Biochemist: The target is a cyclophilin TM1367-like domain-containing protein from Alphaproteobacteria: MARIRFDFGSQTLDAILLDGPTAEAVAAALPFSAAVLTWGEEVYFEVPVKAAREPEARVVVTAGEIVYWPEGPAIAIGYGRTPISRDGEIRLAAPCNLFARAEGDVRTLATVAPGTRVTVTRLD

The starting binder is a nanobody: QLQLVESGGGLVQPGGSLRLSCEASGFTFRVLIDAWYRQAPGKQRELVAFITDEDEIDYADSVKGRFTISRDNAKNTVYLQMNSLRPEDTAIYYCAKVPPLPRLRLEMYWGKGTPVTVSS

Structure prediction before any mutation:
């Protein structure tokens, strides 16, 4: 399985790419970098990736699920409550495609400030 | 300038109903999320209901079945119909909007709030 790295400078987060058209499109665009934004306990950033919303797109995720937001276009990594979360859920602003799964603890993203540069690279 | 003005709050007896409105001005686009929050004295602000630009709706468990969020895009207005009101629904109610993604910012815009009191 293909692996990617999100390098935030002070820390990194590695992830496994899942199967599907969104994961393929992300992999084909690597490497890229962007400035991070936050929305509650979620980091997200614009990416040079074009992919259609998948039928299985979801608005609620679990920790470690990494998603692509077609209208951004953006990658989002929720690690806790957002402004619209209910009952401790990780709830996104819009339905997003699941394309990767983190190998580490996404709660470490709590230290990533808005404006931080993230570089995304393929590991293998 | 985007402005949000809530109305329709007031004093009501338990079991009664109120309809809150949130009129937006300076906004010509559909937002990603329209939401209602409430804050009781001494409590944290809590999410009550939201509706997305794709018409997905959800409610806090404490209000499900009693409250209904709806939207009239022609009037740029969001509503909260509150039925079977209870004393624990007493709070200041706020509308909030998450606008479309200019430069990927998910800003929260808030109204000033409308008080709702449910008591005998």
């Amino acid at each position: 399985m293909a692996r990617i790295r999100f390098d935030f400078g002070s820390q990194t987060l590695d992830a496994i790419l899942l199967d599907g058209p969104t994961a393929e499109a992300v992999a084909a665009a690597l490497p890229f970098s962007a400035a991070v934004l936050t929305w509650g306990e979620e980091v997200y950033f614009e990416v040079p990736v074009k992919a259609a919303r998948e039928p299985e797109a979801r608005v609620v995720v679990t920790a470690g699920e990494i998603v692509y937001w077609p209208e951004g276009p953006a990658i989002a990594i929720g690690y806790g409550r957002t402004p619209i979360s209910r009952d401790g859920e990780i709830r996104l602003a819009a339905p997003c495609n699941l394309f990767a799964r983190a190998e580490g603890d996404v709660r470490t993203l709590a230290t990533v400030a808005p404006g931080t540069r993230v570089t995304v690279t393929r590991l293998d | 300038q985007l402005q949000l003005v809530e109305s329709g709050g007031g004093l009501v007896q338990p079991g009664g109903s109120l309809r809150l409105s949130c009129e937006a001005s300076g906004f010509t686009f559909r937002v990603l999320i329209d939401a209602w929050y409430r804050q009781a004295p001494g409590k944290q602000r809590e999410l009550v209901a939201f509706i997305t630009d794709e018409d997905e709706i959800d409610y806090a468990d404490s209000v499900k079945g009693r409250f209904t969020i709806s939207r009239d895009n022609a009037k740029n207005t969001v509503y909260l119909q509150m039925n079977s009101l209870r004393p624990e629904d007493t709070a200041i109610y706020y509308c909030a909007k998450v606008p479309p993604l200019p430069r990927l910012r998910l800003e929260m815009y808030w109204g000033k709030g409308t008080p709702v009191t449910v008591s005998s």

Where do they meet?

Structural biologist: Structures and outcomes here are all computed, with nothing measured in a lab. Numbering runs sequentially along each chain, without an antibody scheme. The binder's CDR3 loop covers the target's aromatic strand residues Trp39, Tyr44 and Trp69, with help from CDR1. Its CDR2 and framework meet a target loop bearing Pro83, Ile84 and Arg86.

Biochemist: The first candidate changes binder Asp58 to Phe. Is predicted binding preserved?

Structural biologist: No, it's reduced. Asp58, in CDR2, lies against target Arg86 and forms a salt bridge with it. Phe keeps the packing but offers the arginine no polar partner, which probably explains the loss. Asp stays.

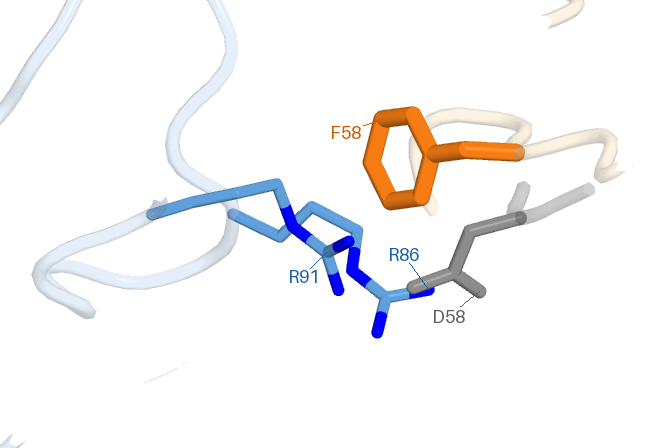
Binder Asp58 to Phe, with the old side chain in gray, the new one in orange, and target Arg86 and Arg91 in blue. Throughout, dashed lines are the polar contacts of just the one model drawn; only those that persist from model to model count as bonds in the text.

Biochemist: Does Met108 to Ile enhance predicted affinity over the starting design?

Structural biologist: No, it's greatly diminished, so Met stays. This CDR3 residue rests against target Trp39 and Pro83. With Ile, the binder cannot be placed reliably. A shorter, branched side chain may fit poorly where flexible methionine reaches.

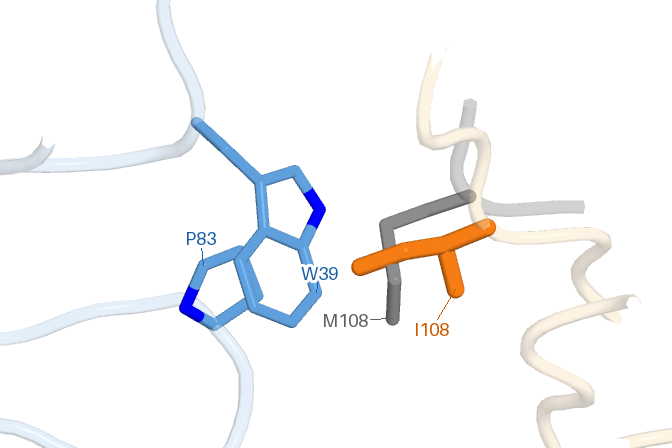
Binder Met108 to Ile, with target Trp39 and Pro83.

Biochemist: Is Phe50 to Arg with Leu101 to Ile an improvement or a regression in modelled binding?

Structural biologist: A large regression, and neither is kept. Phe50 in CDR2 contacts target Ile84 and Arg91, while Leu101 in CDR3 contacts target Trp69. The candidate has no dependable bound structure. A positive charge beside Arg91 could be unfavorable, but the two mutations aren't separated.

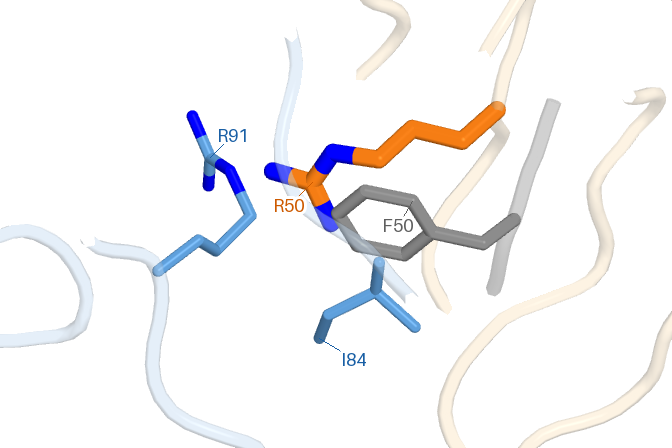
Binder Phe50 to Arg, with target Ile84 and Arg91.

Biochemist: Compare Leu104 to Asn with the starting design. Which is expected to bind more tightly?

Structural biologist: The Asn candidate, which becomes the best design so far. In CDR3, Leu104 touches target Glu46 and Gly72. Asn sits against target Trp69 and Gly72 and hydrogen bonds to the Glu71 backbone. Pairing its amide with that backbone may outweigh two losses: binder Leu101 leaves target Trp69, and binder Leu106 loses its backbone hydrogen bond to target Trp39.

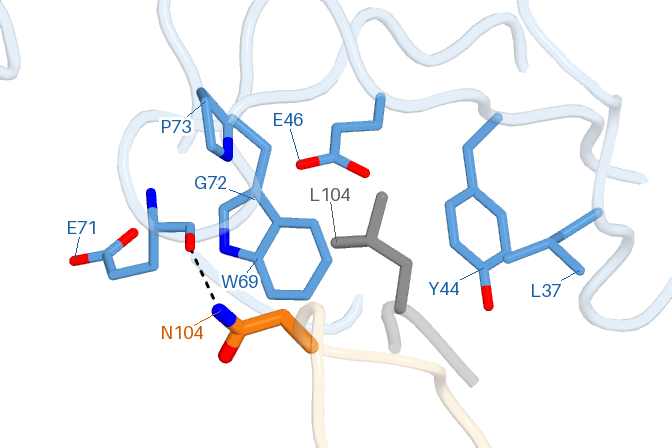
Binder Leu104 to Asn, with target residues including Glu46, Trp69, Glu71 and Gly72.

Biochemist: Is predicted binding preserved on adding Thr28 to Val and Asp58 to Asn?

Structural biologist: Preserved and improved, so both carry forward. Position 28 in CDR1 has no steady target contact either way. Asp58 by now forms salt bridges with target Arg86 and Arg91; Asn gives those up but stays against Arg86. Binder Asn104 also loses target Gly72. These contacts don't explain the gain, and neither mutation can take sole credit.

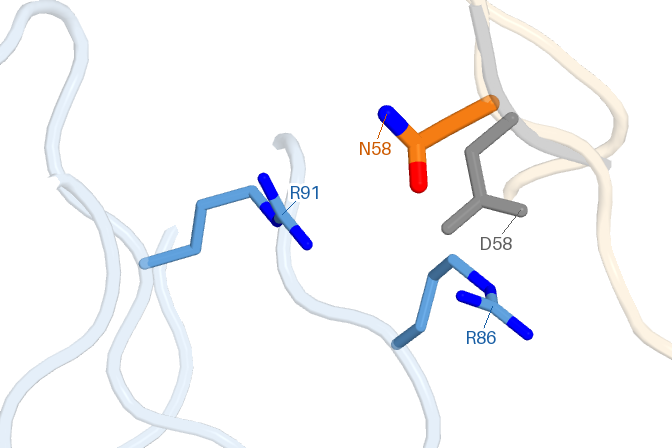
Binder Asp58 to Asn, with target Arg86 and Arg91.

Biochemist: Take Asp34 to Ser, Arg103 to Gly, Asn104 to Pro and Met108 to Asp together. Is computed affinity enhanced?

Structural biologist: No, it's sharply diminished, and the set is dropped. Asp34 in CDR1 has no stable target contact. In CDR3, Arg103 forms a salt bridge with target Glu46, Asn104 engages target Trp69 and Glu71, and Met108 touches target Pro83. Three contacting residues change at once and no reliable pose emerges, so this candidate alone can't identify the cause.

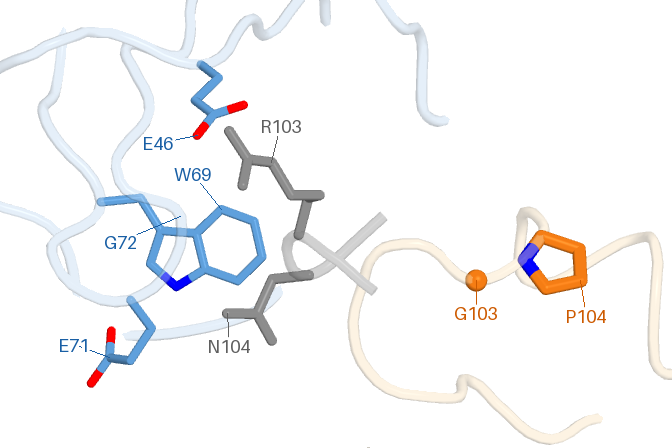
Binder Asn104 to Pro and Arg103 to Gly, laid onto the earlier design's pose, with target Glu46, Trp69, Glu71 and Gly72.

Biochemist: What about Pro100 to Gln, Pro102 to Arg, Arg103 to Gly and Asn104 to Pro: a predicted improvement or a regression?

Structural biologist: An improvement, and all four CDR3 mutations join the best design so far. Pro104 loses the hydrogen bond to target Glu71 but nestles among target Tyr44, Glu46, Trp69 and Gly72. Gly103 gives up the Glu46 salt bridge and only grazes Gly72. Neither replaced proline has a steady contact; Gln100 brushes target Trp69 and Glu71, while Arg102 finds no lasting partner. The broader packing of the Pro104 ring plausibly helps, though its effect isn't isolated.

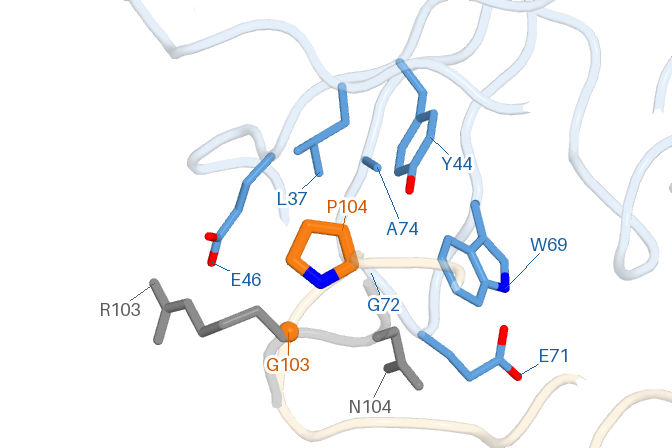
Binder Asn104 to Pro and Arg103 to Gly, with target residues including Tyr44, Glu46, Trp69 and Gly72.

Biochemist: Does that design preserve its modelled binding with Met108 to Asp alone?

Structural biologist: No, it's greatly reduced, and Met stays. Methionine lies against target Trp39 and Pro83, while Asp leaves the binder without a trustworthy placement. Burying a carboxylate against those nonpolar rings is probably costly. That may also account for the earlier combination containing Asp108.

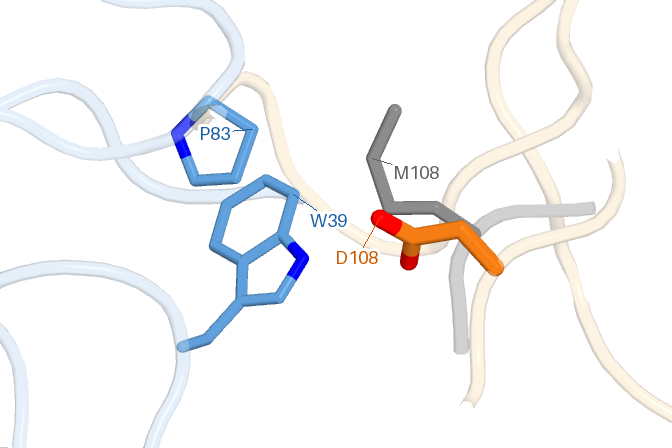
Binder Met108 to Asp, laid onto the earlier design's pose, with target Trp39 and Pro83.

Biochemist: Does Phe29 to Pro enhance predicted affinity?

Structural biologist: No, it's comparable. Neither residue at this CDR1 position steadily touches the target, which fits the lack of effect. Phe remains.

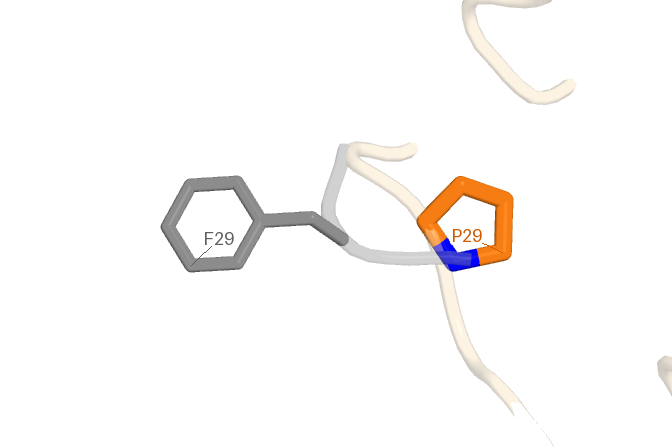
Binder Phe29 to Pro, with no target residue close enough to draw.

Biochemist: For computed binding, is Phe50 to Lys an improvement or a regression?

Structural biologist: A large regression, so Phe is retained. Its ring lies against target Ile84 and Arg91, whereas Lys gives no convincing complex. Like Arg earlier, Lys removes an aromatic surface and puts positive charge near a target arginine. Either could hurt.

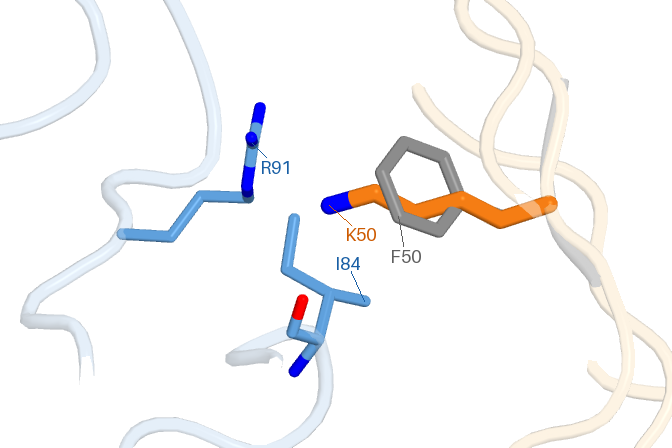
Binder Phe50 to Lys, laid onto the earlier design's pose, with target Ile84 and Arg91.

Biochemist: Which is predicted to bind more tightly, Pro99 to Ala or the best design so far?

Structural biologist: The Ala candidate, which takes over. Neither residue at this CDR3 position holds a target contact, but others shift. Binder Leu47 gains a backbone hydrogen bond to target Arg86, binder Glu54 a salt bridge to target Arg53, and binder Val98 packing against target Trp39. Meanwhile binder Ile33 leaves Trp39, binder Glu56 loses a salt bridge to target Arg91, and binder Asn58 stops packing against Arg86. Removing proline's backbone constraint may let the binder settle differently.

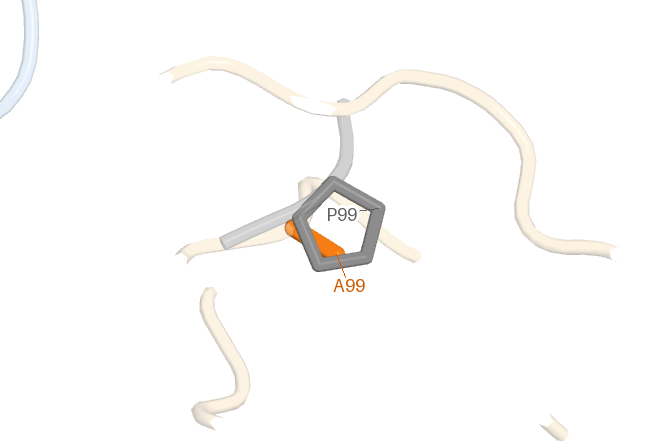
Binder Pro99 to Ala, with no target residue close enough to draw.

Biochemist: Is expected binding preserved with Arg30 to Gln?

Structural biologist: Yes, essentially preserved. Arg30 in CDR1 only skims target Glu71, and Gln makes no steady contact, so little seems to be at stake. The mutation isn't carried forward.

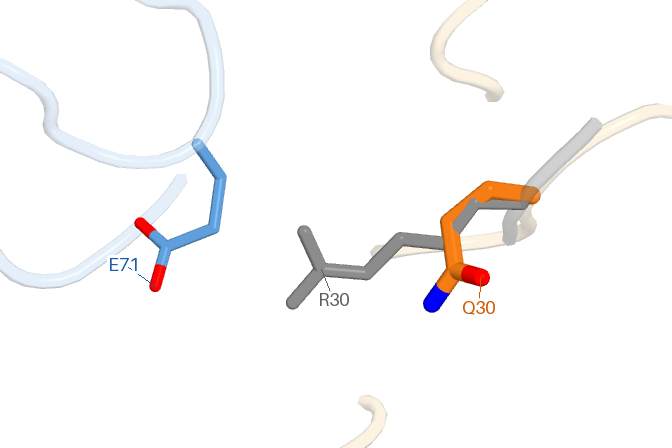
Binder Arg30 to Gln, with target Glu71.

Biochemist: Do Arg30 to Gly, Leu32 to Val, Asn58 to Phe and Arg105 to Lys together enhance modelled affinity?

Structural biologist: No, it's much diminished, and none is kept. In CDR1, Gly30 loses a faint contact with target Glu71, and the shorter Val32 no longer reaches target Trp69. Phe58 replaces a hydrogen bond to target Arg86 with packing. In CDR3, Lys105 rests on target Leu37, where Arg only brushes Leu37 and Tyr44. Binder Leu47 also loses its hold on Arg86, and binder Glu54 its salt bridge to target Arg53. Several of these losses could contribute.

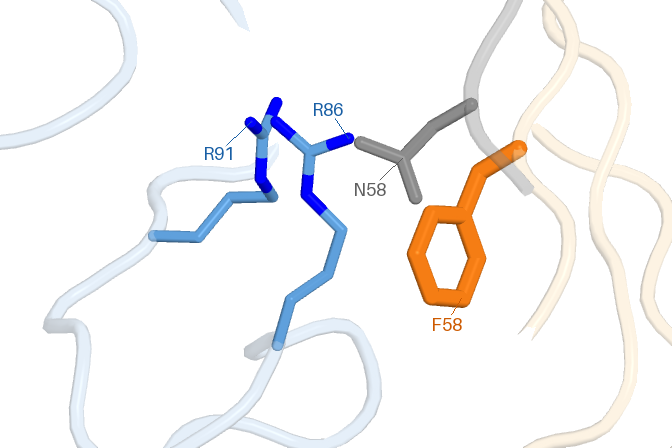
Binder Asn58 to Phe, with target Arg86 and Arg91.

Biochemist: Is Gln100 to Leu with Pro104 to Leu a predicted improvement or a regression?

Structural biologist: A regression, so both are dropped. Gln100 now lies against target Trp69 and hydrogen bonds to the Glu71 backbone; Leu keeps only the packing. Pro104 contacts target Tyr44, Glu46, Trp69, Gly72 and Ala74. Leu there gains a backbone hydrogen bond to Tyr44 but packs against just Glu46 and Gly72. Binder Leu32 and Leu106 both lose Trp69, and binder Glu54 approaches the like charge of target Glu71. Fit around Trp69 seems to matter more than added hydrophobicity.

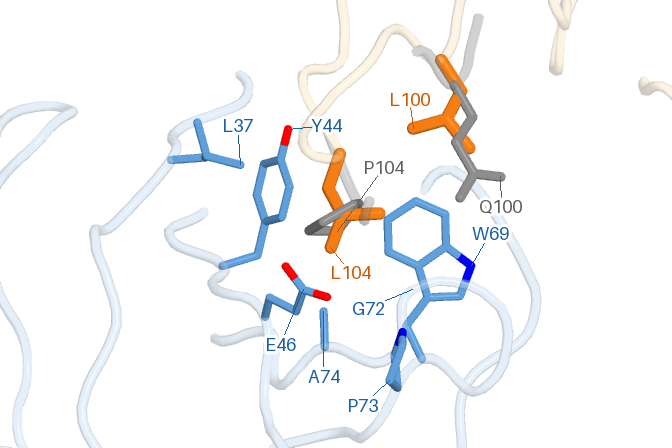
Binder Pro104 to Leu and Gln100 to Leu, with target residues including Tyr44, Glu46, Trp69 and Gly72.

Biochemist: Compare Ile33 to Val with the best design so far. Which has tighter computed binding?

Structural biologist: Neither; they look equivalent. Ile33 in CDR1 touches target Ile84 and Ala93. Val, one carbon smaller, keeps Ile84 only, while binder Glu56 regains its salt bridge to target Arg91. The trimming appears tolerated, but Ile stays.

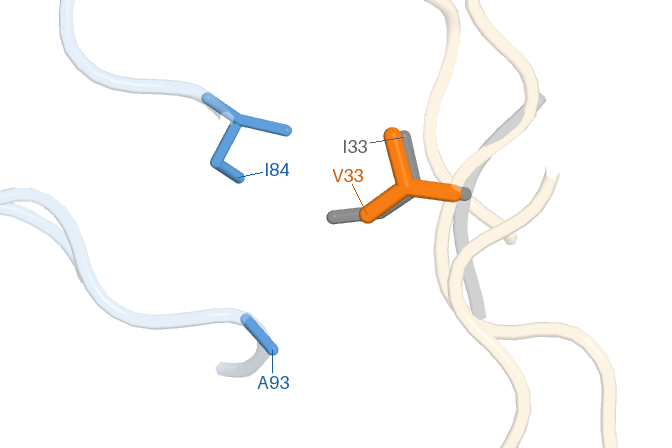
Binder Ile33 to Val, with target Ile84 and Ala93.

Biochemist: Is predicted binding preserved with Phe50 to Trp and Pro104 to Tyr?

Structural biologist: No, it's greatly reduced, and neither is adopted. Trp50 keeps target Arg91 and adds Arg86. Tyr104 keeps target Tyr44, Glu46 and Gly72, but trades Trp69 and Ala74 for Leu37 and Phe45. Binder Leu47 loses its Arg86 contacts, and binder Asp61 and Lys64 approach like charges on target Asp87 and Arg86, respectively. One or both larger rings may push the interface out of register.

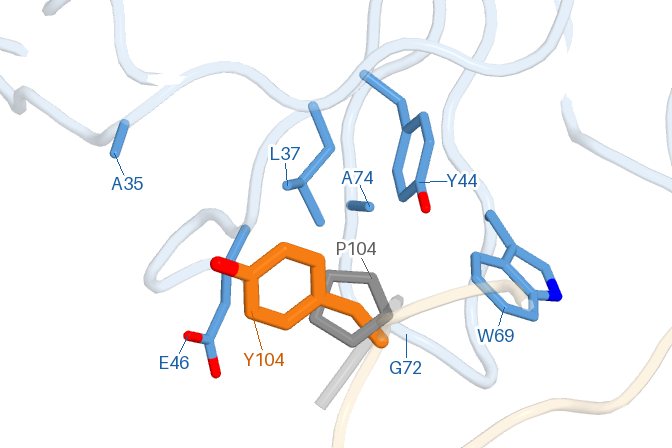
Binder Pro104 to Tyr, with target residues including Leu37, Tyr44, Glu46 and Trp69.

Biochemist: Does Phe29 to Asp enhance expected affinity?

Structural biologist: No, it's comparable, and Phe stays. Like Phe and Pro, Asp makes no lasting target contact here, which probably explains why such different side chains fare alike.

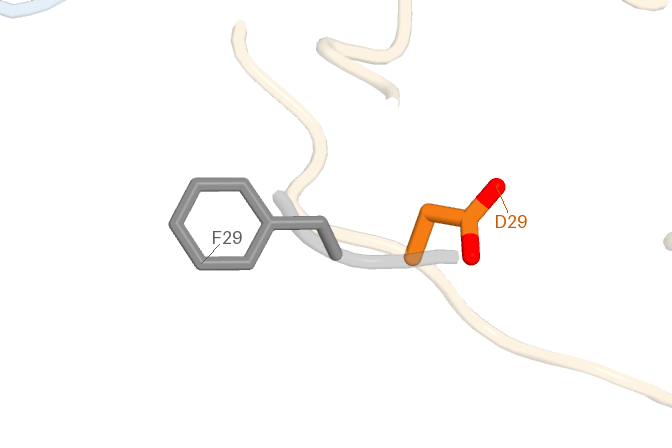
Binder Phe29 to Asp, with no target residue close enough to draw.

Biochemist: Which design comes out best overall?

Structural biologist: The one carrying Thr28 to Val, Asp58 to Asn, Pro99 to Ala, Pro100 to Gln, Pro102 to Arg, Arg103 to Gly and Leu104 to Pro. Its predicted binding is far better than the starting design's, and its interface is modelled with confidence.

Its sequence is: QLQLVESGGGLVQPGGSLRLSCEASGFVFRVLIDAWYRQAPGKQRELVAFITDEDEINYADSVKGRFTISRDNAKNTVYLQMNSLRPEDTAIYYCAKVAQLRGPRLEMYWGKGTPVTVSS

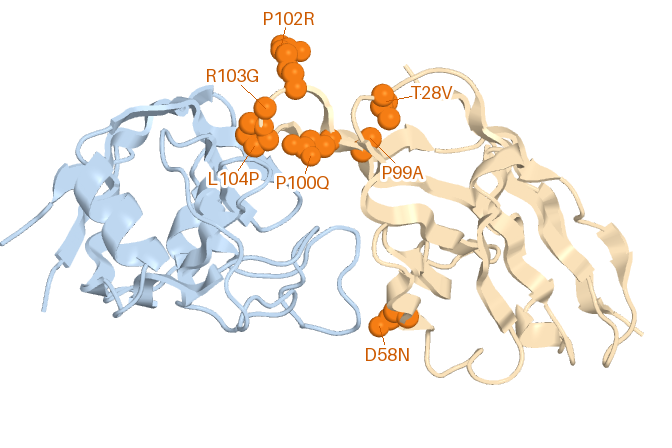
The whole final complex, with the target in pale blue, the binder in pale orange and side chains that differ from the start as orange spheres.

Biochemist: So what does this target want from a binder?

Structural biologist: The predictions favor close nonpolar packing over target Trp39, Tyr44 and Trp69, supplied by binder Leu32, Val98, Pro104 and Leu106. Hydrogen bonds complete that patch, from binder Gln100 to the target Glu71 backbone and from the binder Leu106 backbone to Tyr44. At binder position 104 they favor compact residues: Asn over Leu, and Pro as part of a remodelled loop. At position 99 they prefer Ala to Pro, apparently for indirect reasons.

Around target Pro83, Ile84, Arg86 and Arg91, they favor a binder with flexible, nonpolar Met108, aromatic Phe50, Ile or Val at 33, and a small polar residue at 58, which needn't be charged. Framework Tyr37 and Leu47 add hydrogen bonds there, and binder Glu54 pairs with target Arg53, though none of these three is varied.

The predictions argue against Ile or Asp at binder position 108, positive charge at 50, Phe at 58, and enlarging 50 and 104 together. Positions 29 and 30 tolerate the single mutations tried but gain nothing from them.